# Shaping a minibinder for a Faecalicoccus cupin

Our target was a quercetin dioxygenase-like cupin family protein from Faecalicoccus: MIRNFPRGEVMPLKNMLMYGPGQSLSKNFVETENFSMEMYSLWKDGELQIATQDRDMFITCLEGAVIVSVSGKEVYIVRAEESLLLPGNEVVRIVAKENCKFVMINTK

Our starting binder had 74 residues: GPLPVDAADHDTTLNGKPLTFEPVPGSDGNEYTADVEARPPYGDPDDTEPKRYRVTARRDPDTPSLWAASAELL

Structure prediction before any mutation:
């Protein structure tokens, strides 16, 4: 069940997390063994590293842009209104190219 | 109460740190804060100096079911 989100109401996602210098904020909406849904705000140059394990990773950028590196090989830039789907069994590094907000879904 | 605290505990992190929110006195339930000690989120293994932050969750006045989180360095 999705938490921390009102049902039947259109929500401006970008307003849920603000930016702060050198800071990463996240809000989790779902966390189970097979599915997670989170939102992040990252200050420029902020980074995350995530092992996808046996789950796909779907990233959709809401604002700004992120650089996504997959196992040190592939590099992508995901800008606002763009999305990226990555397979499991990777190490994913996400770096804010500029102040950015994005949603990350991990699922089997 | 457990429900408002539970929602805050599960909702928000700063630099990967989970937060425990307390209500701000006099805010009529519209503002919560959490003080947390965390290192910067940039993967520098030599950055051993933790910093103190105050995270504020504030109910949006125009959209009362929207909670906006922001953080400031203390």
């Amino acid at each position: 069940m999705i938490r921390n989100f009102p049902r039947g109401e259109v929500m401006p996602l970008k307003n849920m997390l603000m930016y702060g210098p050198g800071q990463s904020l996240s809000k989790n909406f779902v966390e189970t063994e097979n599915f997670s849904m989170e939102m992040y705000s990252l200050w420029k140059d902020g980074e995350l590293q995530i092992a996808t394990q046996d789950r796909d990773m779907f990233i959709t950028c809401l604002e700004g842009a992120v650089i996504v590196s997959v196992s040190g090989k592939e590099v992508y830039i995901v800008r606002a209104e763009e999305s990226l789907l990555l397979p499991g069994n990777e190490v994913v590094r996400i770096v804010a190219k500029e102040n950015c907000k994005f949603v990350m879904i991990n699922t089997k | 109460g457990p429900l408002p605290v539970d929602a805050a505990d599960h909702d928000t992190t700063l630099n990967g740190k989970p937060l425990t929110f307390e209500p701000v006195p006099g805010s009529d339930g519209n503002e919560y804060t959490a003080d947390v000690e965390a290192r910067p989120p940039y993967g520098d293994p030599d950055d051993t100096e933790p910093k103190r932050y105050r995270v504020t969750a504030r109910r949006d006045p125009d959209t009362p079911s929207l909670w906006a989180a922001s953080a400031e360095l203390l």

Let's begin with the site. The binder's first strand and flanking loops ran along target Ser24 to Asn28, while its fourth strand met target Met16 and Met18. One binder loop reached target Pro6 and Glu9, another target Gly22 and Asp45. Every structure and every effect on binding here was computed, not measured.

## 1. L66W

With L66W, the binder was predicted to bind less tightly. Its loop residue Leu66 had rested against target Met11, Asn15 and Met16. Tryptophan kept both methionines but traded Asn15 for Pro6, perhaps because its broad ring fitted this patch awkwardly.

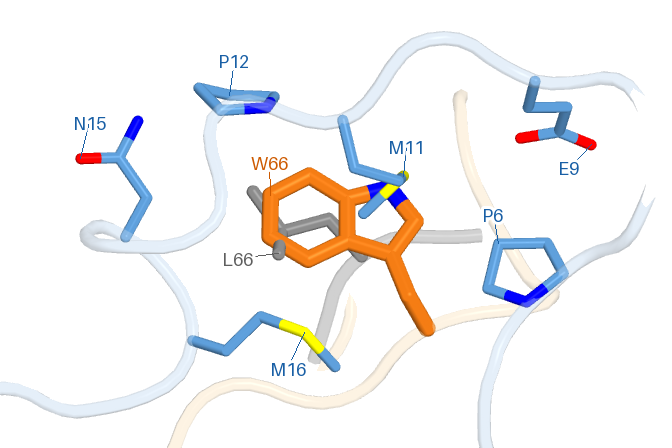
L66W near target Pro6, Met11, Asn15 and Met16, with the old side chain gray, the new one orange and target residues blue. Throughout, dashed lines are the polar contacts of just the one model drawn; the text counts only contacts that most of the models share.

## 2. Y42F and S65D

Together, Y42F and S65D were computed to be detrimental. These loop substitutions removed a hydroxyl from the ring beside target Gly22, Asp45 and Gly46, and replaced the serine that hydrogen-bonded to target Glu9. The complex could not be modelled reliably, so contacts cannot apportion the blame.

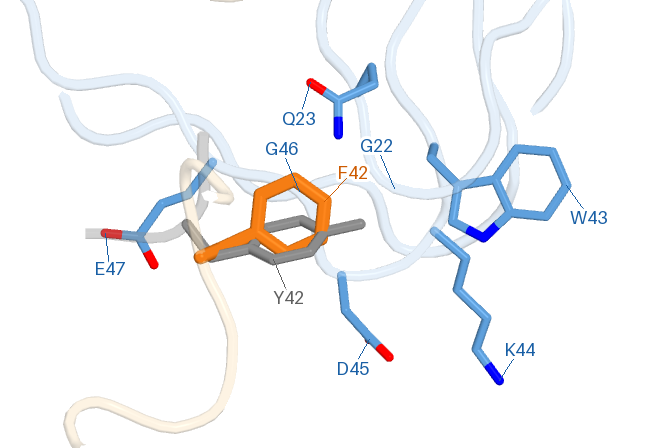
Y42F near target Gly22, Asp45 and Gly46.

## 3. S65D

For S65D alone, predicted binding strength shrank. Aspartate still touched target Pro6, but lost serine's hydrogen bond to target Glu9 and put a negative charge near that acid. Repulsion plausibly contributed.

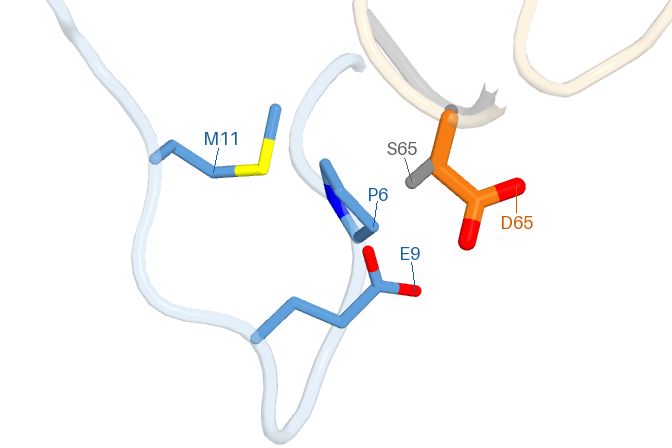
S65D beside target Pro6, Glu9 and Met11.

## 4. P41N

In the P41N variant, modelled recognition improved over the starting design. The loop proline had only grazed target Gly22 and Ser24. Asparagine made a backbone hydrogen bond with target Gly22, leaned on Gln23 and bonded to the backbone of Glu47. Unlike proline, it has hydrogen bond donors in both backbone and side chain, which probably helped. This became the best design so far.

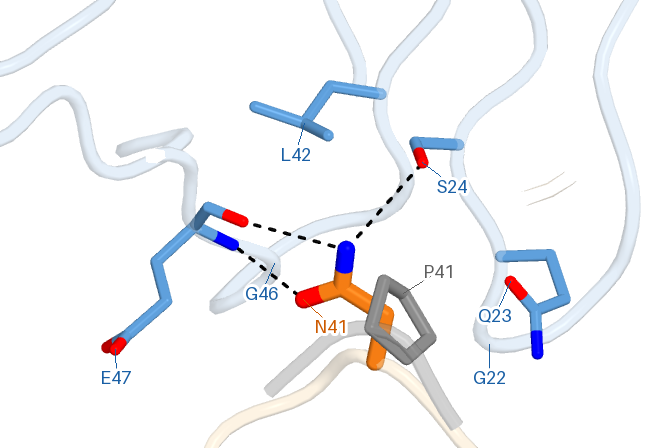
P41N among target Gly22, Gln23, Ser24 and Glu47.

## 5. A71I

When A71I was added, the computed verdict was a large impairment. On the binder's fourth strand, Ala71 had touched target Leu25 and made a backbone hydrogen bond with target Tyr19. Isoleucine also reached target Gln23 but lost that bond, suggesting that its branched bulk held the backbones apart.

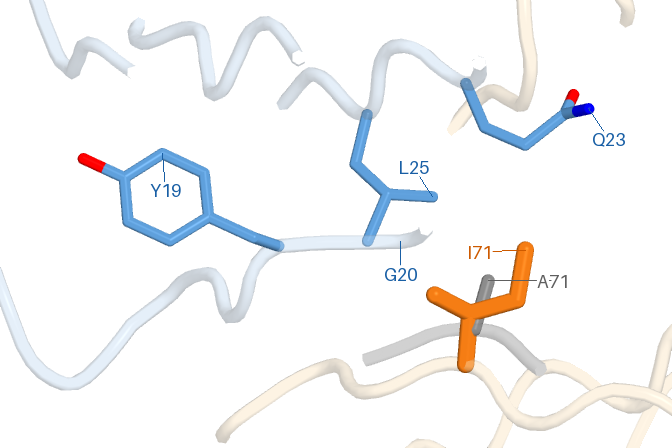
A71I beside target Tyr19, Gln23 and Leu25.

## 6. A68P

With A68P, the binder appeared in the model to bind far less tightly. This fourth-strand alanine had skimmed target Asn15 and Met16. Proline touched target Met18, but binder Trp67 next door lost its backbone hydrogen bond to target Lys27. The constrained ring may have distorted the strand.

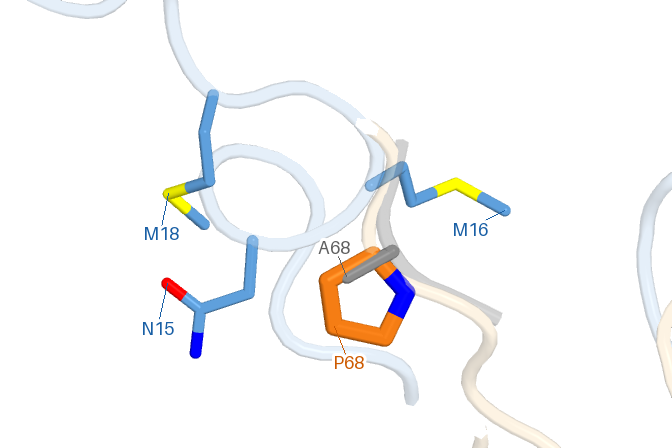
A68P near target Asn15, Met16 and Met18.

## 7. Y53H

For predicted binding, Y53H was detrimental. Tyr53, on the binder's third strand, had lain against target Gln23. Histidine kept that contact and added a hydrogen bond, which perhaps could not make up for its smaller ring.

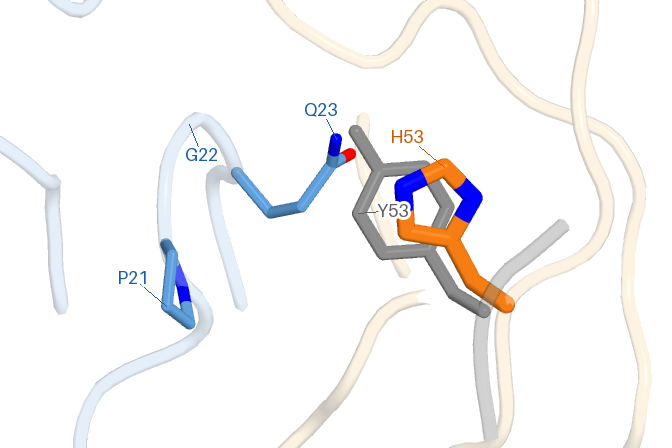
Y53H beside target Pro21, Gly22 and Gln23.

## 8. N15T and A71F

For the variant with N15T and A71F, expected binding strength shrank sharply. Binder Asn15, in a loop, had paired backbones with target Ser24, and binder Ala71 with target Tyr19. No dependable bound arrangement emerged. Crowding by phenylalanine would echo A71I, but either substitution could have been responsible.

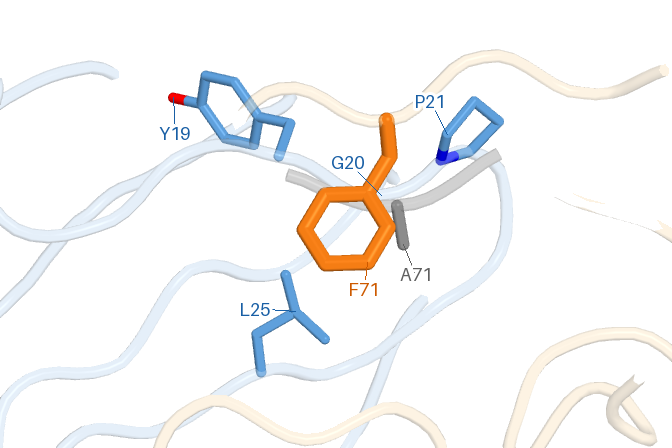
A71F near target Tyr19, Gly20, Pro21 and Leu25.

## 9. Y53K

In the Y53K variant, predicted recognition was far poorer than in the best design so far. Like histidine, lysine touched and hydrogen-bonded to target Gln23, but binder Arg39 and Ala71 lost backbone bonds to the target. Taken together, the two variants suggest that a broad ring supported this region better than a flexible, charged chain.

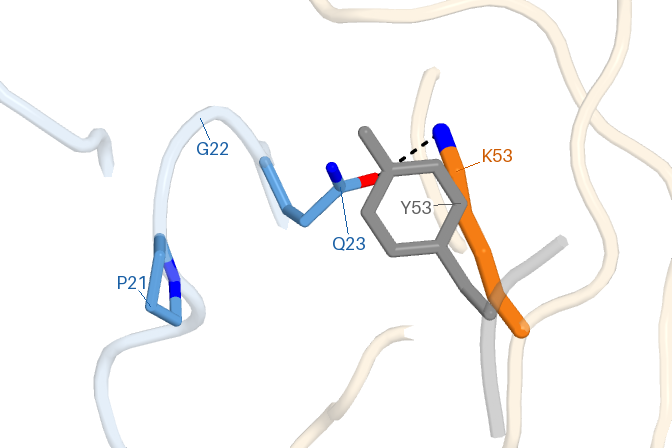
Y53K beside target Pro21, Gly22 and Gln23.

## 10. L14Y and E72I

When L14Y and E72I were introduced, the prediction was severe impairment. Leu14, on the binder's first strand, had nestled against target Gln23 and Leu25, while Glu72, on its fourth, had scarcely reached target Pro21. Tyrosine may have been too bulky, but the binder's placement was uncertain and neither substitution was tried alone.

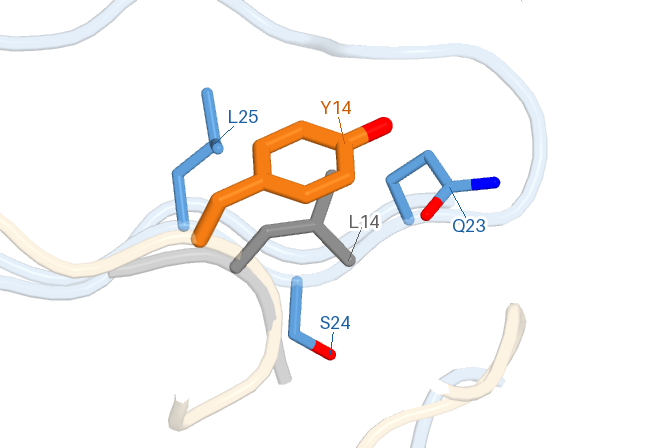
L14Y near target Gln23, Ser24 and Leu25.

## 11. N41E

With N41E, the binder was expected to hold the target much less tightly. Glutamate hydrogen-bonded to target Ser24 but gave up asparagine's contacts with target Gly22, Gln23 and Glu47. Its longer, charged side chain cannot donate a hydrogen bond, which likely made it a poor partner for backbone carbonyls.

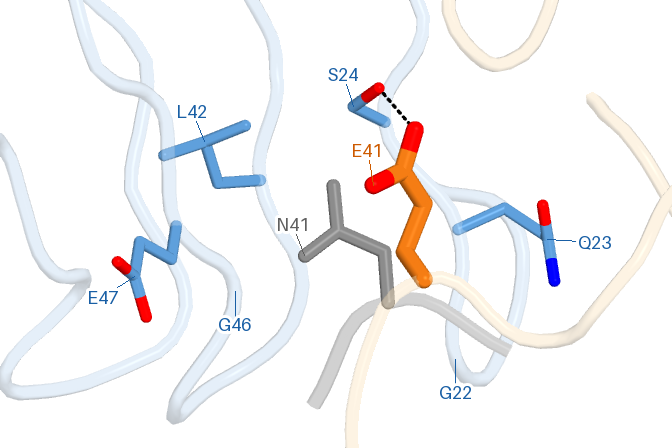
N41E among target Gly22, Gln23, Ser24 and Glu47.

## 12. A7G and A69H

For computed binding, A7G with A69H was beneficial. Binder loop position 7 had no lasting target contact before or after. On the fourth strand, His69 kept alanine's backbone bonds with target Met16 and Met18 and added packing against target Leu17 and Lys27. That extra surface is a tempting explanation, although no variant isolated it. Both substitutions were carried forward.

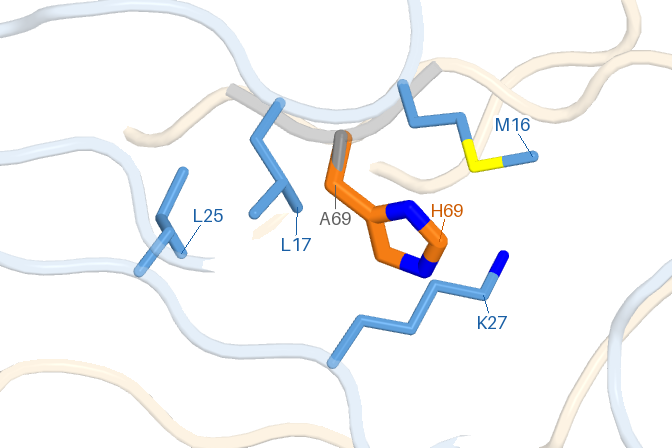
A69H among target Met16, Leu17, Leu25 and Lys27.

## 13. D11S

For the D11S variant, predicted binding strength grew. This loop aspartate had formed a salt bridge with target Arg3, a hydrogen bond to Asn4 and a backbone bond with Asn28. Serine kept only the last, while binder His69 gained a hydrogen bond to the backbone of target Met16. The local contacts don't explain the improvement. D11S joined the best design so far.

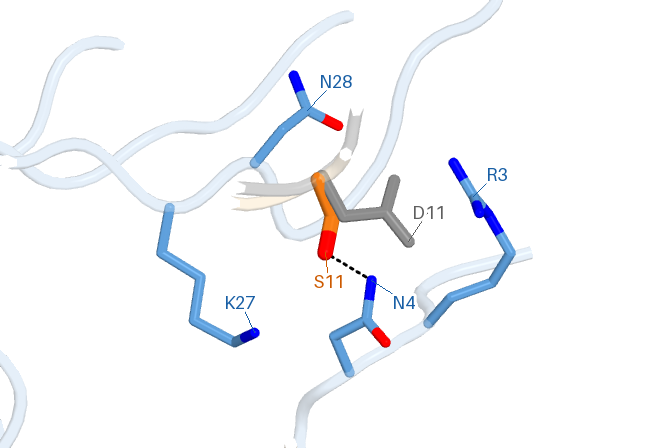
D11S near target Arg3, Asn4 and Asn28.

## 14. S65H

In the S65H variant, modelled recognition was poorer than in the best design so far. Histidine retained the contact with target Pro6 and the hydrogen bond to Glu9, and now pressed against Glu9 too. Keeping that bond was evidently not enough, so size may also have mattered.

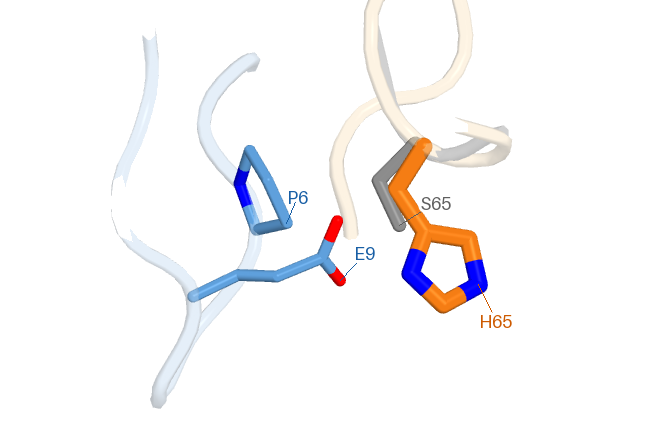
S65H beside target Pro6 and Glu9.

## 15. N41P

When N41P was introduced, the computed verdict was a major impairment. By now, binder Asn41 hydrogen-bonded to target Gly22, Ser24 and Glu47 and touched Gly46. Proline merely rested on Gly22, supporting the idea that this loop needed asparagine's donors.

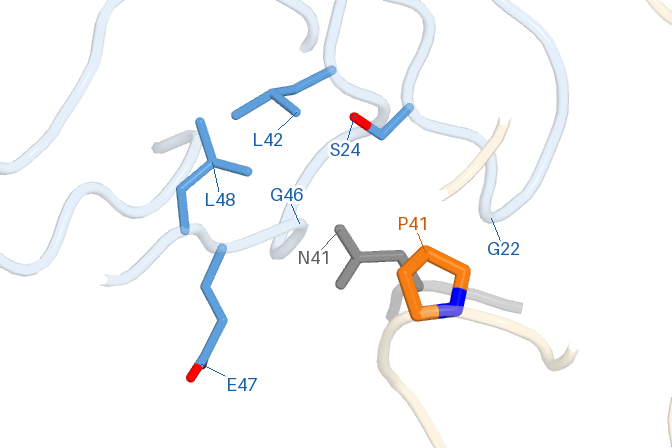
N41P among target Gly22, Ser24, Gly46 and Glu47.

## 16. S65E

With S65E, the binder was predicted to bind far less tightly. Glutamate lay against target Pro6 and Glu9 without serine's hydrogen bond. It probably combined two drawbacks, extra bulk and an acid facing an acid.

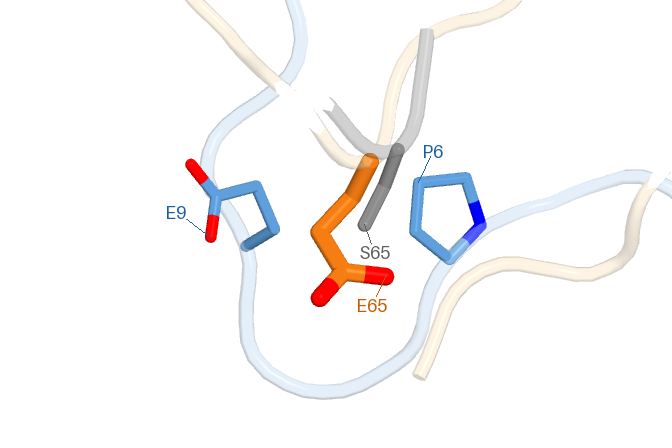
S65E beside target Pro6 and Glu9.

## What this target wants

The best design overall carried A7G, D11S, P41N and A69H. Its interface was modelled with confidence, and its predicted binding was far better than at the start.

Here is its sequence: GPLPVDGADHSTTLNGKPLTFEPVPGSDGNEYTADVEARPNYGDPDDTEPKRYRVTARRDPDTPSLWAHSAELL

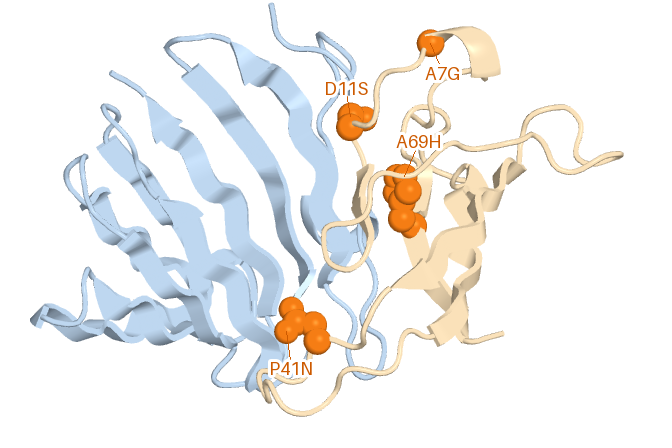
The whole final complex, with the target pale blue, the binder pale orange and side chains that differ from the start as orange spheres.

So what should we take away? The predictions favor an interface built on backbone pairing, with binder Ser11, Thr13 and Asn15 meeting target Asn28, Ser26 and Ser24, and binder His69 meeting target Met16 and Met18. Leucines supply hydrophobic packing, binder Leu14 against target Leu25 and binder Leu66 against target Met11 and Met16.

Among binder side chains, they favor a short, hydrogen-donating asparagine at 41, a small serine at 65 facing target Glu9, and serine over aspartate at 11. They also prefer tyrosine at 53, compact alanine at 71, and histidine at 69, at least alongside glycine at 7. They argue against proline at 41 or 68, glutamate at 41, acids or bulk at 65, and larger side chains at 66 or 71.